# Mutations in a nanobody directed at the tasS carrier domain

The surface covered by the nanobody joined two helical regions and an adjacent loop of its target, the carrier domain of the hybrid PKS-NRPS synthetase tasS from Hapsidospora irregularis.

Target sequence: EAIKVVFDTFVDRLKRILLMSATEVIDPMVSLVELGADSIMAVDVRGWFLKELDVDVPVLKILGPGETIALLVEEAVDKL

Starting nanobody sequence: EVQLVESGGGLVQAGGSLRLSCVASGIAFGRYINAWYRQPPGNERDWVATILKSGTLYADSVKGRFTVSRDNAKNTLYLQMNSLEPEDTATYYCWDSRHKIWGQGTLVTVSS

This is the structural model for those sequences.
């Protein structure tokens, strides 16, 4: 289903952006800020959503309080 | 008073099944994201499964064996655990992301 595919591919991208190993498990209930993402990394994430999914998820949303990885994936899928 | 109460844990043979429940009081699950975690003996708490409005997510170690569901009318979150392995032995906790609260946990022991 779309949500699992988007989650898996987004997690793979996040690991590259945050310099995490491919075998690390990312908890979808944490935010990108909690994982250590900054505004530069958020621009990269926005660009990824635009390029791969043709969906605009603004930087302010990506870094928003309470915006977990799970919520961002759900919002991206809803815009497909 | 705001509470999450897990139940349904116990001792089960490898290959067996259990269904865990998490009943919320003082809050409503509803549209919010909820999750199950587990803490194996002597280890840190690990993410297991998440339920969203439009779908579910699972850790690779439980994918295909565990199913998370929610009954909003009963204000209850469920975890159906099939094909249990000794490595699934842990205290299982439910988590409500909106109110940032944990339950007390329910112990699952899987014997070989």
């Amino acid at each position: 289903e779309a949500i699992k595919v988007v989650f898996d591919t987004f997690v793979d991208r996040l690991k590259r952006i945050l310099l995490m190993s491919a075998t690390e498990v990312i908890d979808p209930m944490v935010s990108l800020v909690e994982l250590g993402a900054d505004s530069i990394m958020a621009v990269d994430v926005r660009g990824w959503f635009l390029k791969e999914l043709d969906v605009d998820v603004p930087v302010l949303k990506i870094l928003g309080p309470g915006e977990t990885i799970a919520l961002l994936v759900e919002e991206a899928v809803d815009k497909l | 008073e705001v509470q999450l109460v897990e139940s349904g844990g116990g001792l089960v043979q490898a290959g067996g099944s259990l269904r865990l429940s998490c009943v919320a009081s003082g809050i409503a699950f509803g549209r919010y994201i909820n999750a199950w975690y587990r803490q194996p003996p002597g280890n840190e708490r690990d993410w297991v499964a998440t339920i969203l409005k439009s779908g579910t997510l699972y850790a690779d170690s439980v994918k295909g064996r565990f199913t998370v569901s929610r009954d909003n009318a009963k204000n209850t979150l469920y975890l159906q655990m099939n094909s249990l392995e000794p490595e699934d032995t842990a205290t299982y906790y439910c988590w409500d992301s909106r109110h940032k609260i944990w339950g007390q946990g329910t112990l699952v022991t899987v014997s070989s």

Residues were numbered sequentially along each chain, not by an antibody scheme. The target's loop presented Asp27, Pro28 and Met29 to the nanobody's framework and its first two complementarity-determining regions (CDR1 and CDR2). Its helices presented Ile3, Phe7, Ala70, Leu71 and Glu74, mostly to CDR2.

Every structure and binding outcome came from computational prediction rather than measurement. Each variant carried one mutation in the binder and was compared with the parent sequence, the best design up to that point.

## Leucine 57 to arginine

Leu57 of CDR2 lay against the target's Phe7 and Pro28. Mutating it to arginine brought a large predicted loss in complex formation, and the variant was discarded. No reliable binding geometry emerged, perhaps because a charged group was poorly tolerated on this nonpolar patch.

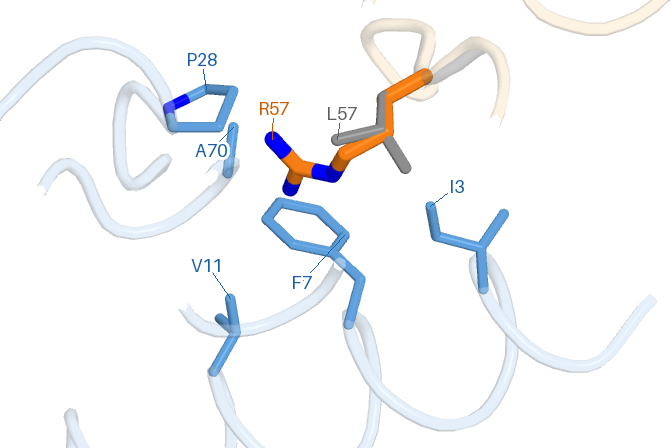
Leucine 57 (gray) to arginine (orange), overlaid on the parent's pose, with target residues including Phe7 and Pro28 in blue. In every panel, a dashed line is a polar contact in that particular model; a bond that most other predictions lack is treated as absent in the text.

## Serine 97 to threonine

Ser97 of CDR3 only grazed the target's Met29. In silico, threonine lowered affinity, so serine stayed. The variant could not be placed with confidence, leaving open whether branching near the backbone was the difficulty.

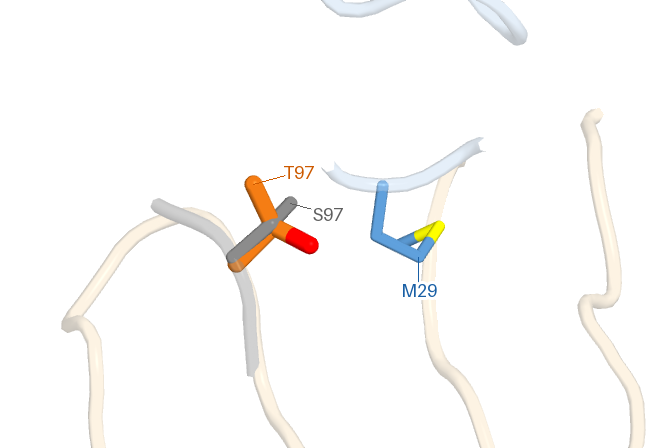
Serine 97 to threonine, beside the target's Met29.

## Leucine 52 to histidine

Leu52 of CDR2 rested on the target's Ile3, Ala70 and Glu74, spanning both helical regions. The histidine variant was predicted to bind far less tightly than the parent sequence and was dropped. Its contacts were uncertain, but a polar ring was plausibly a poor substitute for leucine's hydrocarbon.

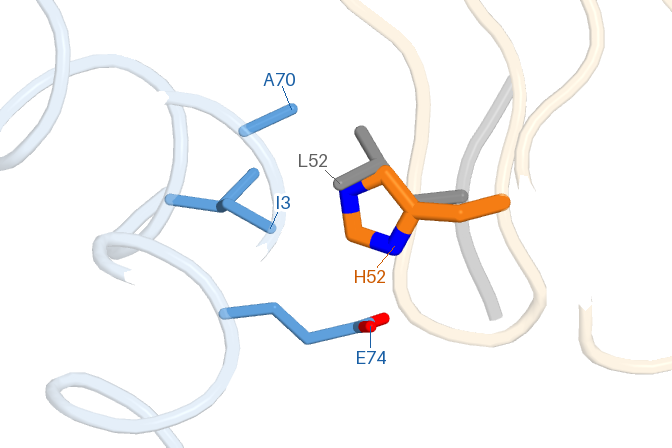
Leucine 52 to histidine, overlaid on the parent's pose, with the target's Ile3, Ala70 and Glu74.

## Tyrosine 58 to tryptophan

Tyr58 of CDR2 made no consistent contact with the target. With tryptophan, the binder's modelled hold tightened, and this variant became the parent sequence. Trp58 packed against the target's Lys4 and formed a backbone hydrogen bond to it, while the binder's Leu57 also reached Lys4. The larger ring probably offered more surface to the lysine's aliphatic stem.

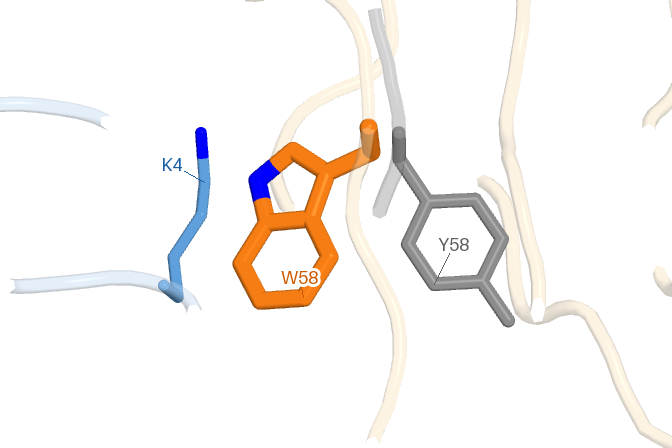
Tyrosine 58 to tryptophan, beside the target's Lys4.

## Lysine 53 to arginine

Lys53 of CDR2 made a backbone hydrogen bond to the target's Glu74 and a salt bridge with its Asp78. The computed consequence of arginine was a gain in binding, and the mutation was carried forward. Arg53 kept both interactions while adding packing and a salt bridge with Glu74. Its broad guanidinium group seemed better able to span two carboxylates a helical turn apart.

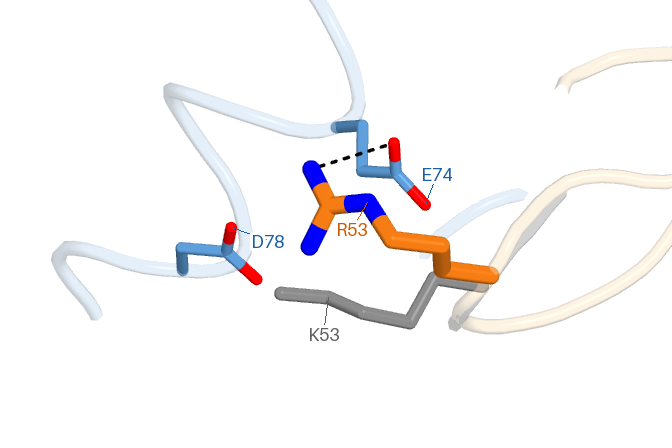
Lysine 53 to arginine, with the target's Glu74 and Asp78.

## Isoleucine 33 to leucine

Ile33 of CDR1 sat against the target's Met29 and Leu71. In silico, leucine left affinity about the same, and isoleucine was retained. Leu33 touched the same two residues, suggesting that this hydrophobic contact accepted either branching pattern.

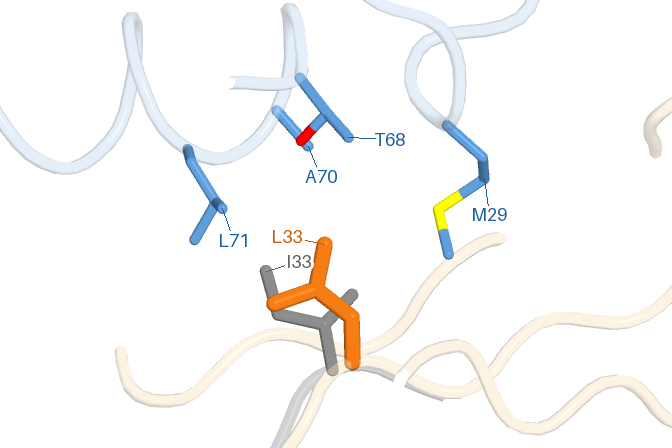
Isoleucine 33 to leucine, with target residues including Met29 and Leu71.

## Leucine 52 to tyrosine

Tyrosine replaced Leu52 where it met the target's Ile3, Ala70 and Glu74. This variant was expected to bind much more weakly than the parent sequence and was set aside. No dependable model of the complex resulted; the long, rigid phenol may not have fitted the space that leucine filled.

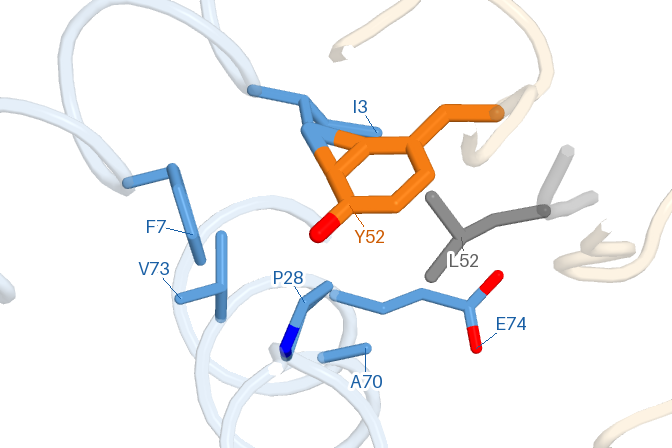
Leucine 52 to tyrosine, among target residues including Ile3, Phe7, Ala70 and Glu74.

## Glycine 55 to aspartate

Gly55 of CDR2 made only marginal contact with the target's Ile3. With aspartate, the predicted hold loosened greatly, so glycine stayed. The variant's placement was uncertain. An added side chain may have crowded the target or disturbed a turn that relied on glycine's backbone freedom.

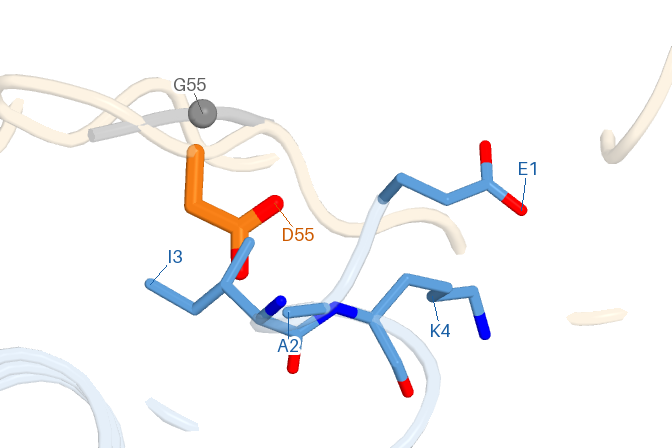
Glycine 55 to aspartate, overlaid on the parent's pose, with the target's Glu1, Ala2, Ile3 and Lys4.

## Tryptophan 58 to tyrosine

Trp58, which lay against the target's Lys4, was returned to tyrosine in the presence of Arg53. The result was a computed loss in binding, and tryptophan was kept. Tyr58 again lacked a steady partner, and the binder's Leu57 lost Lys4 too, supporting the inference that tryptophan helped both residues engage that lysine.

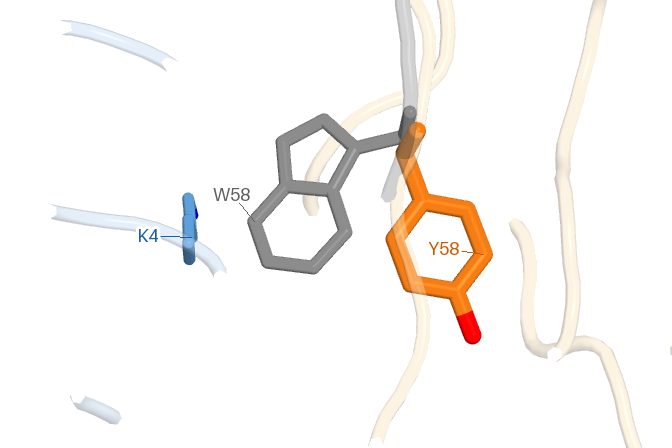
Tryptophan 58 to tyrosine, beside the target's Lys4.

## Serine 97 to leucine

Ser97, still just brushing the target's Met29, was mutated to leucine. In silico, affinity fell sharply, and the variant was discarded. No trustworthy contacts were available to explain this, although hydrophobic bulk alone was apparently not what the position needed.

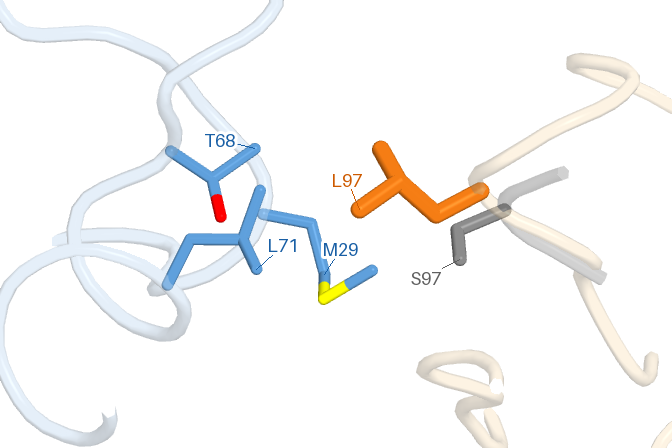
Serine 97 to leucine, with the target's Met29, Thr68 and Leu71.

## Threonine 56 to serine

Thr56 of CDR2 skimmed the target's Ile3 and Lys4. The serine variant was predicted to bind about as tightly as the parent sequence, which was left unchanged. Ser56 made the same faint contacts, so threonine's methyl group probably contributed little.

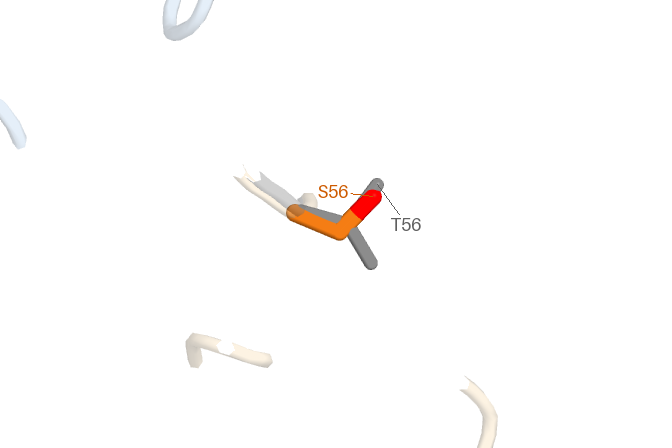
Threonine 56 to serine, with no target residue near enough to be drawn.

## Leucine 52 to asparagine

Leu52, seated on the target's Ile3, Ala70 and Glu74, was exchanged for asparagine. The modelled hold loosened markedly, and leucine remained. No bound arrangement could be assigned with confidence. Because asparagine roughly resembles leucine in shape, the loss pointed to a need for nonpolar character.

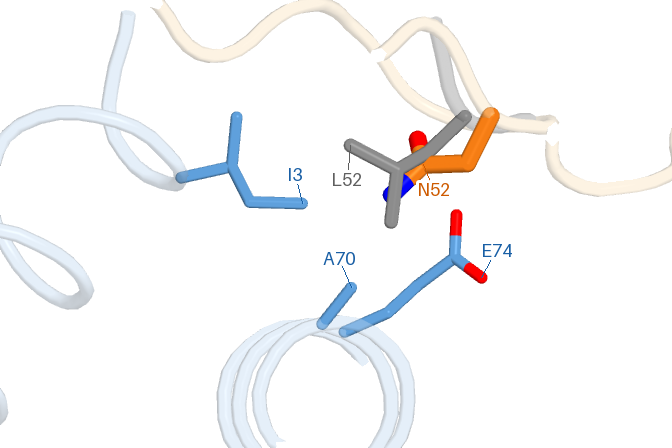
Leucine 52 to asparagine, overlaid on the parent's pose, with the target's Ile3, Ala70 and Glu74.

## Serine 97 to histidine

Histidine replaced Ser97, which scarcely reached the target's Met29. The predicted consequence was a gain in complex formation, and the mutation joined the parent sequence. His97 packed against the target's Met29 and Thr68, and the binder's Leu57 gained contact with the target's Ala70. A flat, partly polar ring may have suited this mixed surface in a way that branched threonine and leucine had not.

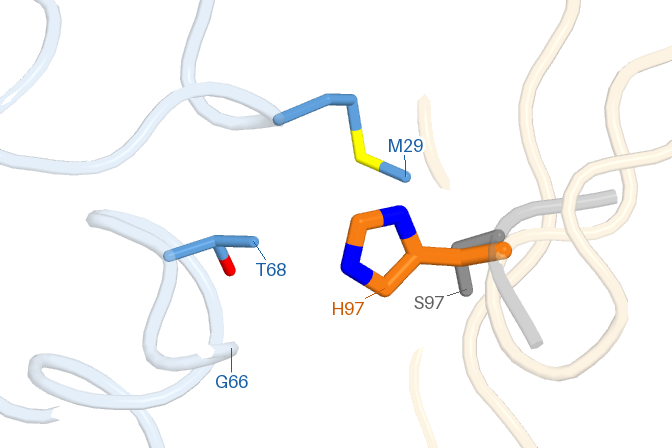
Serine 97 to histidine, with the target's Met29, Gly66 and Thr68.

## Glycine 55 to leucine

Gly55, at the edge of the target's Ile3, was mutated to leucine. Computed affinity dropped steeply, and the variant was rejected. It yielded no reliable pose. Since charged and nonpolar replacements fared alike, limited room or backbone geometry seemed a likelier cause than charge.

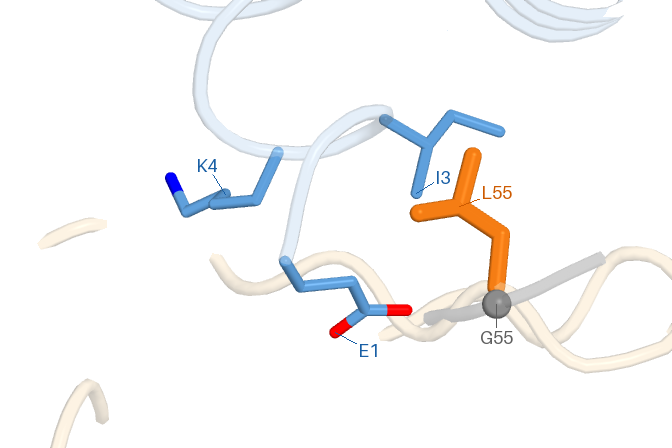
Glycine 55 to leucine, overlaid on the parent's pose, with the target's Glu1, Ile3 and Lys4.

## Alanine 35 to valine

Ala35 of CDR1 pressed against the target's Met29. The valine variant was predicted to bind far less tightly than the parent sequence and was not retained. Val35 still touched Met29, but the binder's Thr50, Leu52 and Leu57 lost their packing with the target's Met29, Glu74 and Ala70, respectively. The extra bulk probably propped the two surfaces apart.

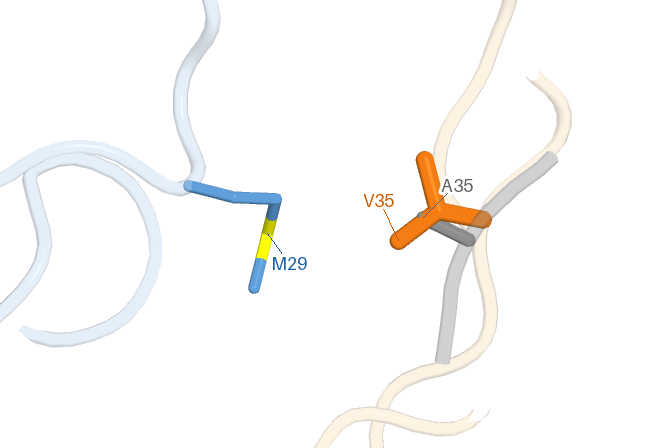
Alanine 35 to valine, beside the target's Met29.

## Leucine 52 to phenylalanine

Leu52, in contact with the target's Ile3, Ala70 and Glu74, was changed to phenylalanine. The binder's computed hold became much looser, so leucine was kept. Phe52 reached the same residues, but the binder's Leu57 lost the target's Ala70. Alongside histidine, tyrosine and asparagine, this suggested that the site required leucine's shape as well as its hydrophobicity.

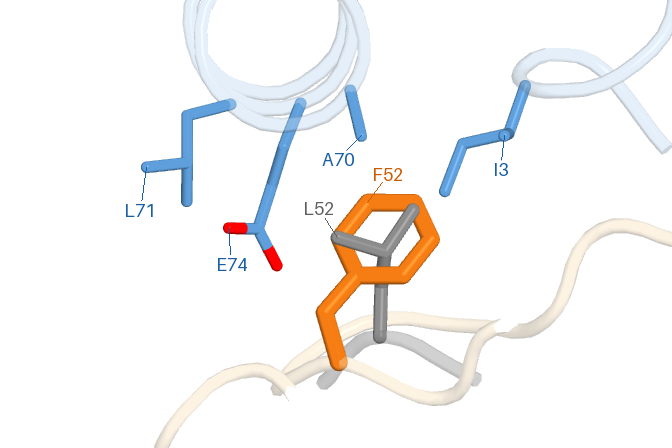
Leucine 52 to phenylalanine, with the target's Ile3, Ala70, Leu71 and Glu74.

## Histidine 97 to arginine

His97 lay against the target's Met29 and Thr68. Mutation to arginine brought a predicted loss in binding, and histidine stayed. Arg97 touched the target's Gly66 and Thr68 and hydrogen-bonded to the Gly66 backbone, but no longer packed against Met29. The new bond apparently did not compensate for losing the ring's fit there.

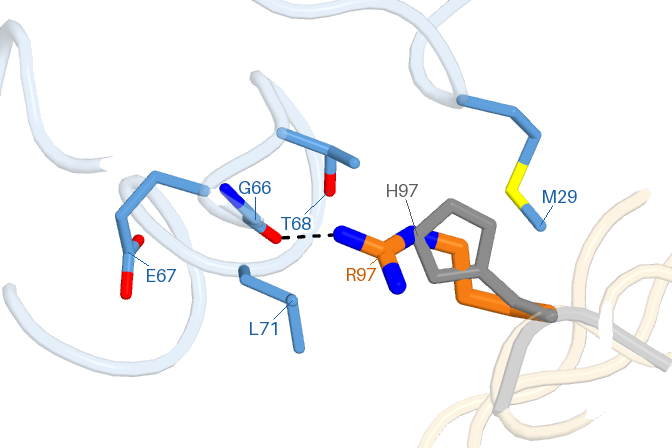
Histidine 97 to arginine, with target residues including Met29, Gly66 and Thr68.

## Serine 54 to aspartate

Ser54 of CDR2 packed against the target's Glu74 and hydrogen-bonded to it through both backbone and side chain. In silico, aspartate left affinity essentially unaltered, and serine was retained. Asp54 made only glancing contact with the target's Glu1 and Glu74. The contacts did not explain why losing those bonds cost so little.

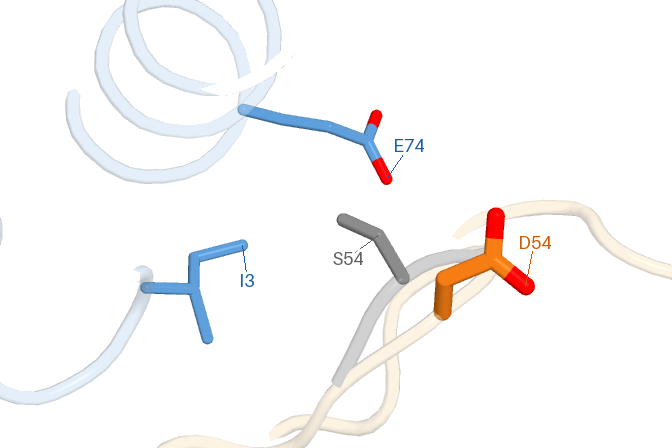
Serine 54 to aspartate, with the target's Ile3 and Glu74.

## The resulting design and the target's preferences

The best design combined lysine 53 to arginine, tyrosine 58 to tryptophan and serine 97 to histidine. Its interface was modelled with confidence, and its predicted binding was far better than that of the starting nanobody.

Final nanobody sequence: EVQLVESGGGLVQAGGSLRLSCVASGIAFGRYINAWYRQPPGNERDWVATILRSGTLWADSVKGRFTVSRDNAKNTLYLQMNSLEPEDTATYYCWDHRHKIWGQGTLVTVSS

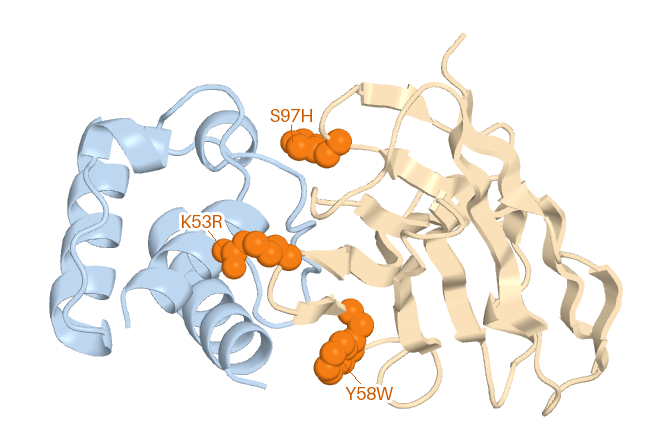
The whole final complex, with the target in pale blue, the binder in pale orange and the mutated side chains as orange spheres.

The predictions favored a closely fitted nonpolar core. Over the target's Ile3, Phe7, Pro28 and Ala70, they favored leucine at binder positions 52 and 57. Around the target's Met29, they favored a small alanine at 35 and accepted isoleucine or leucine at 33. The binder's Tyr37, Trp47 and Thr50 also covered the target's loop, with Tyr37 hydrogen-bonding to Asp27, but these were never varied.

Around that core, the predictions favored arginine at 53 for the target's acidic Glu74 and Asp78, tryptophan at 58 for its Lys4, and histidine at 97 for its Met29 and Thr68. Binder positions 54 and 56 each tolerated the one replacement tried. The models argued against aromatic or polar residues at 52, arginine at 57, added bulk at 35, replacing glycine at 55, and threonine, leucine or arginine at 97.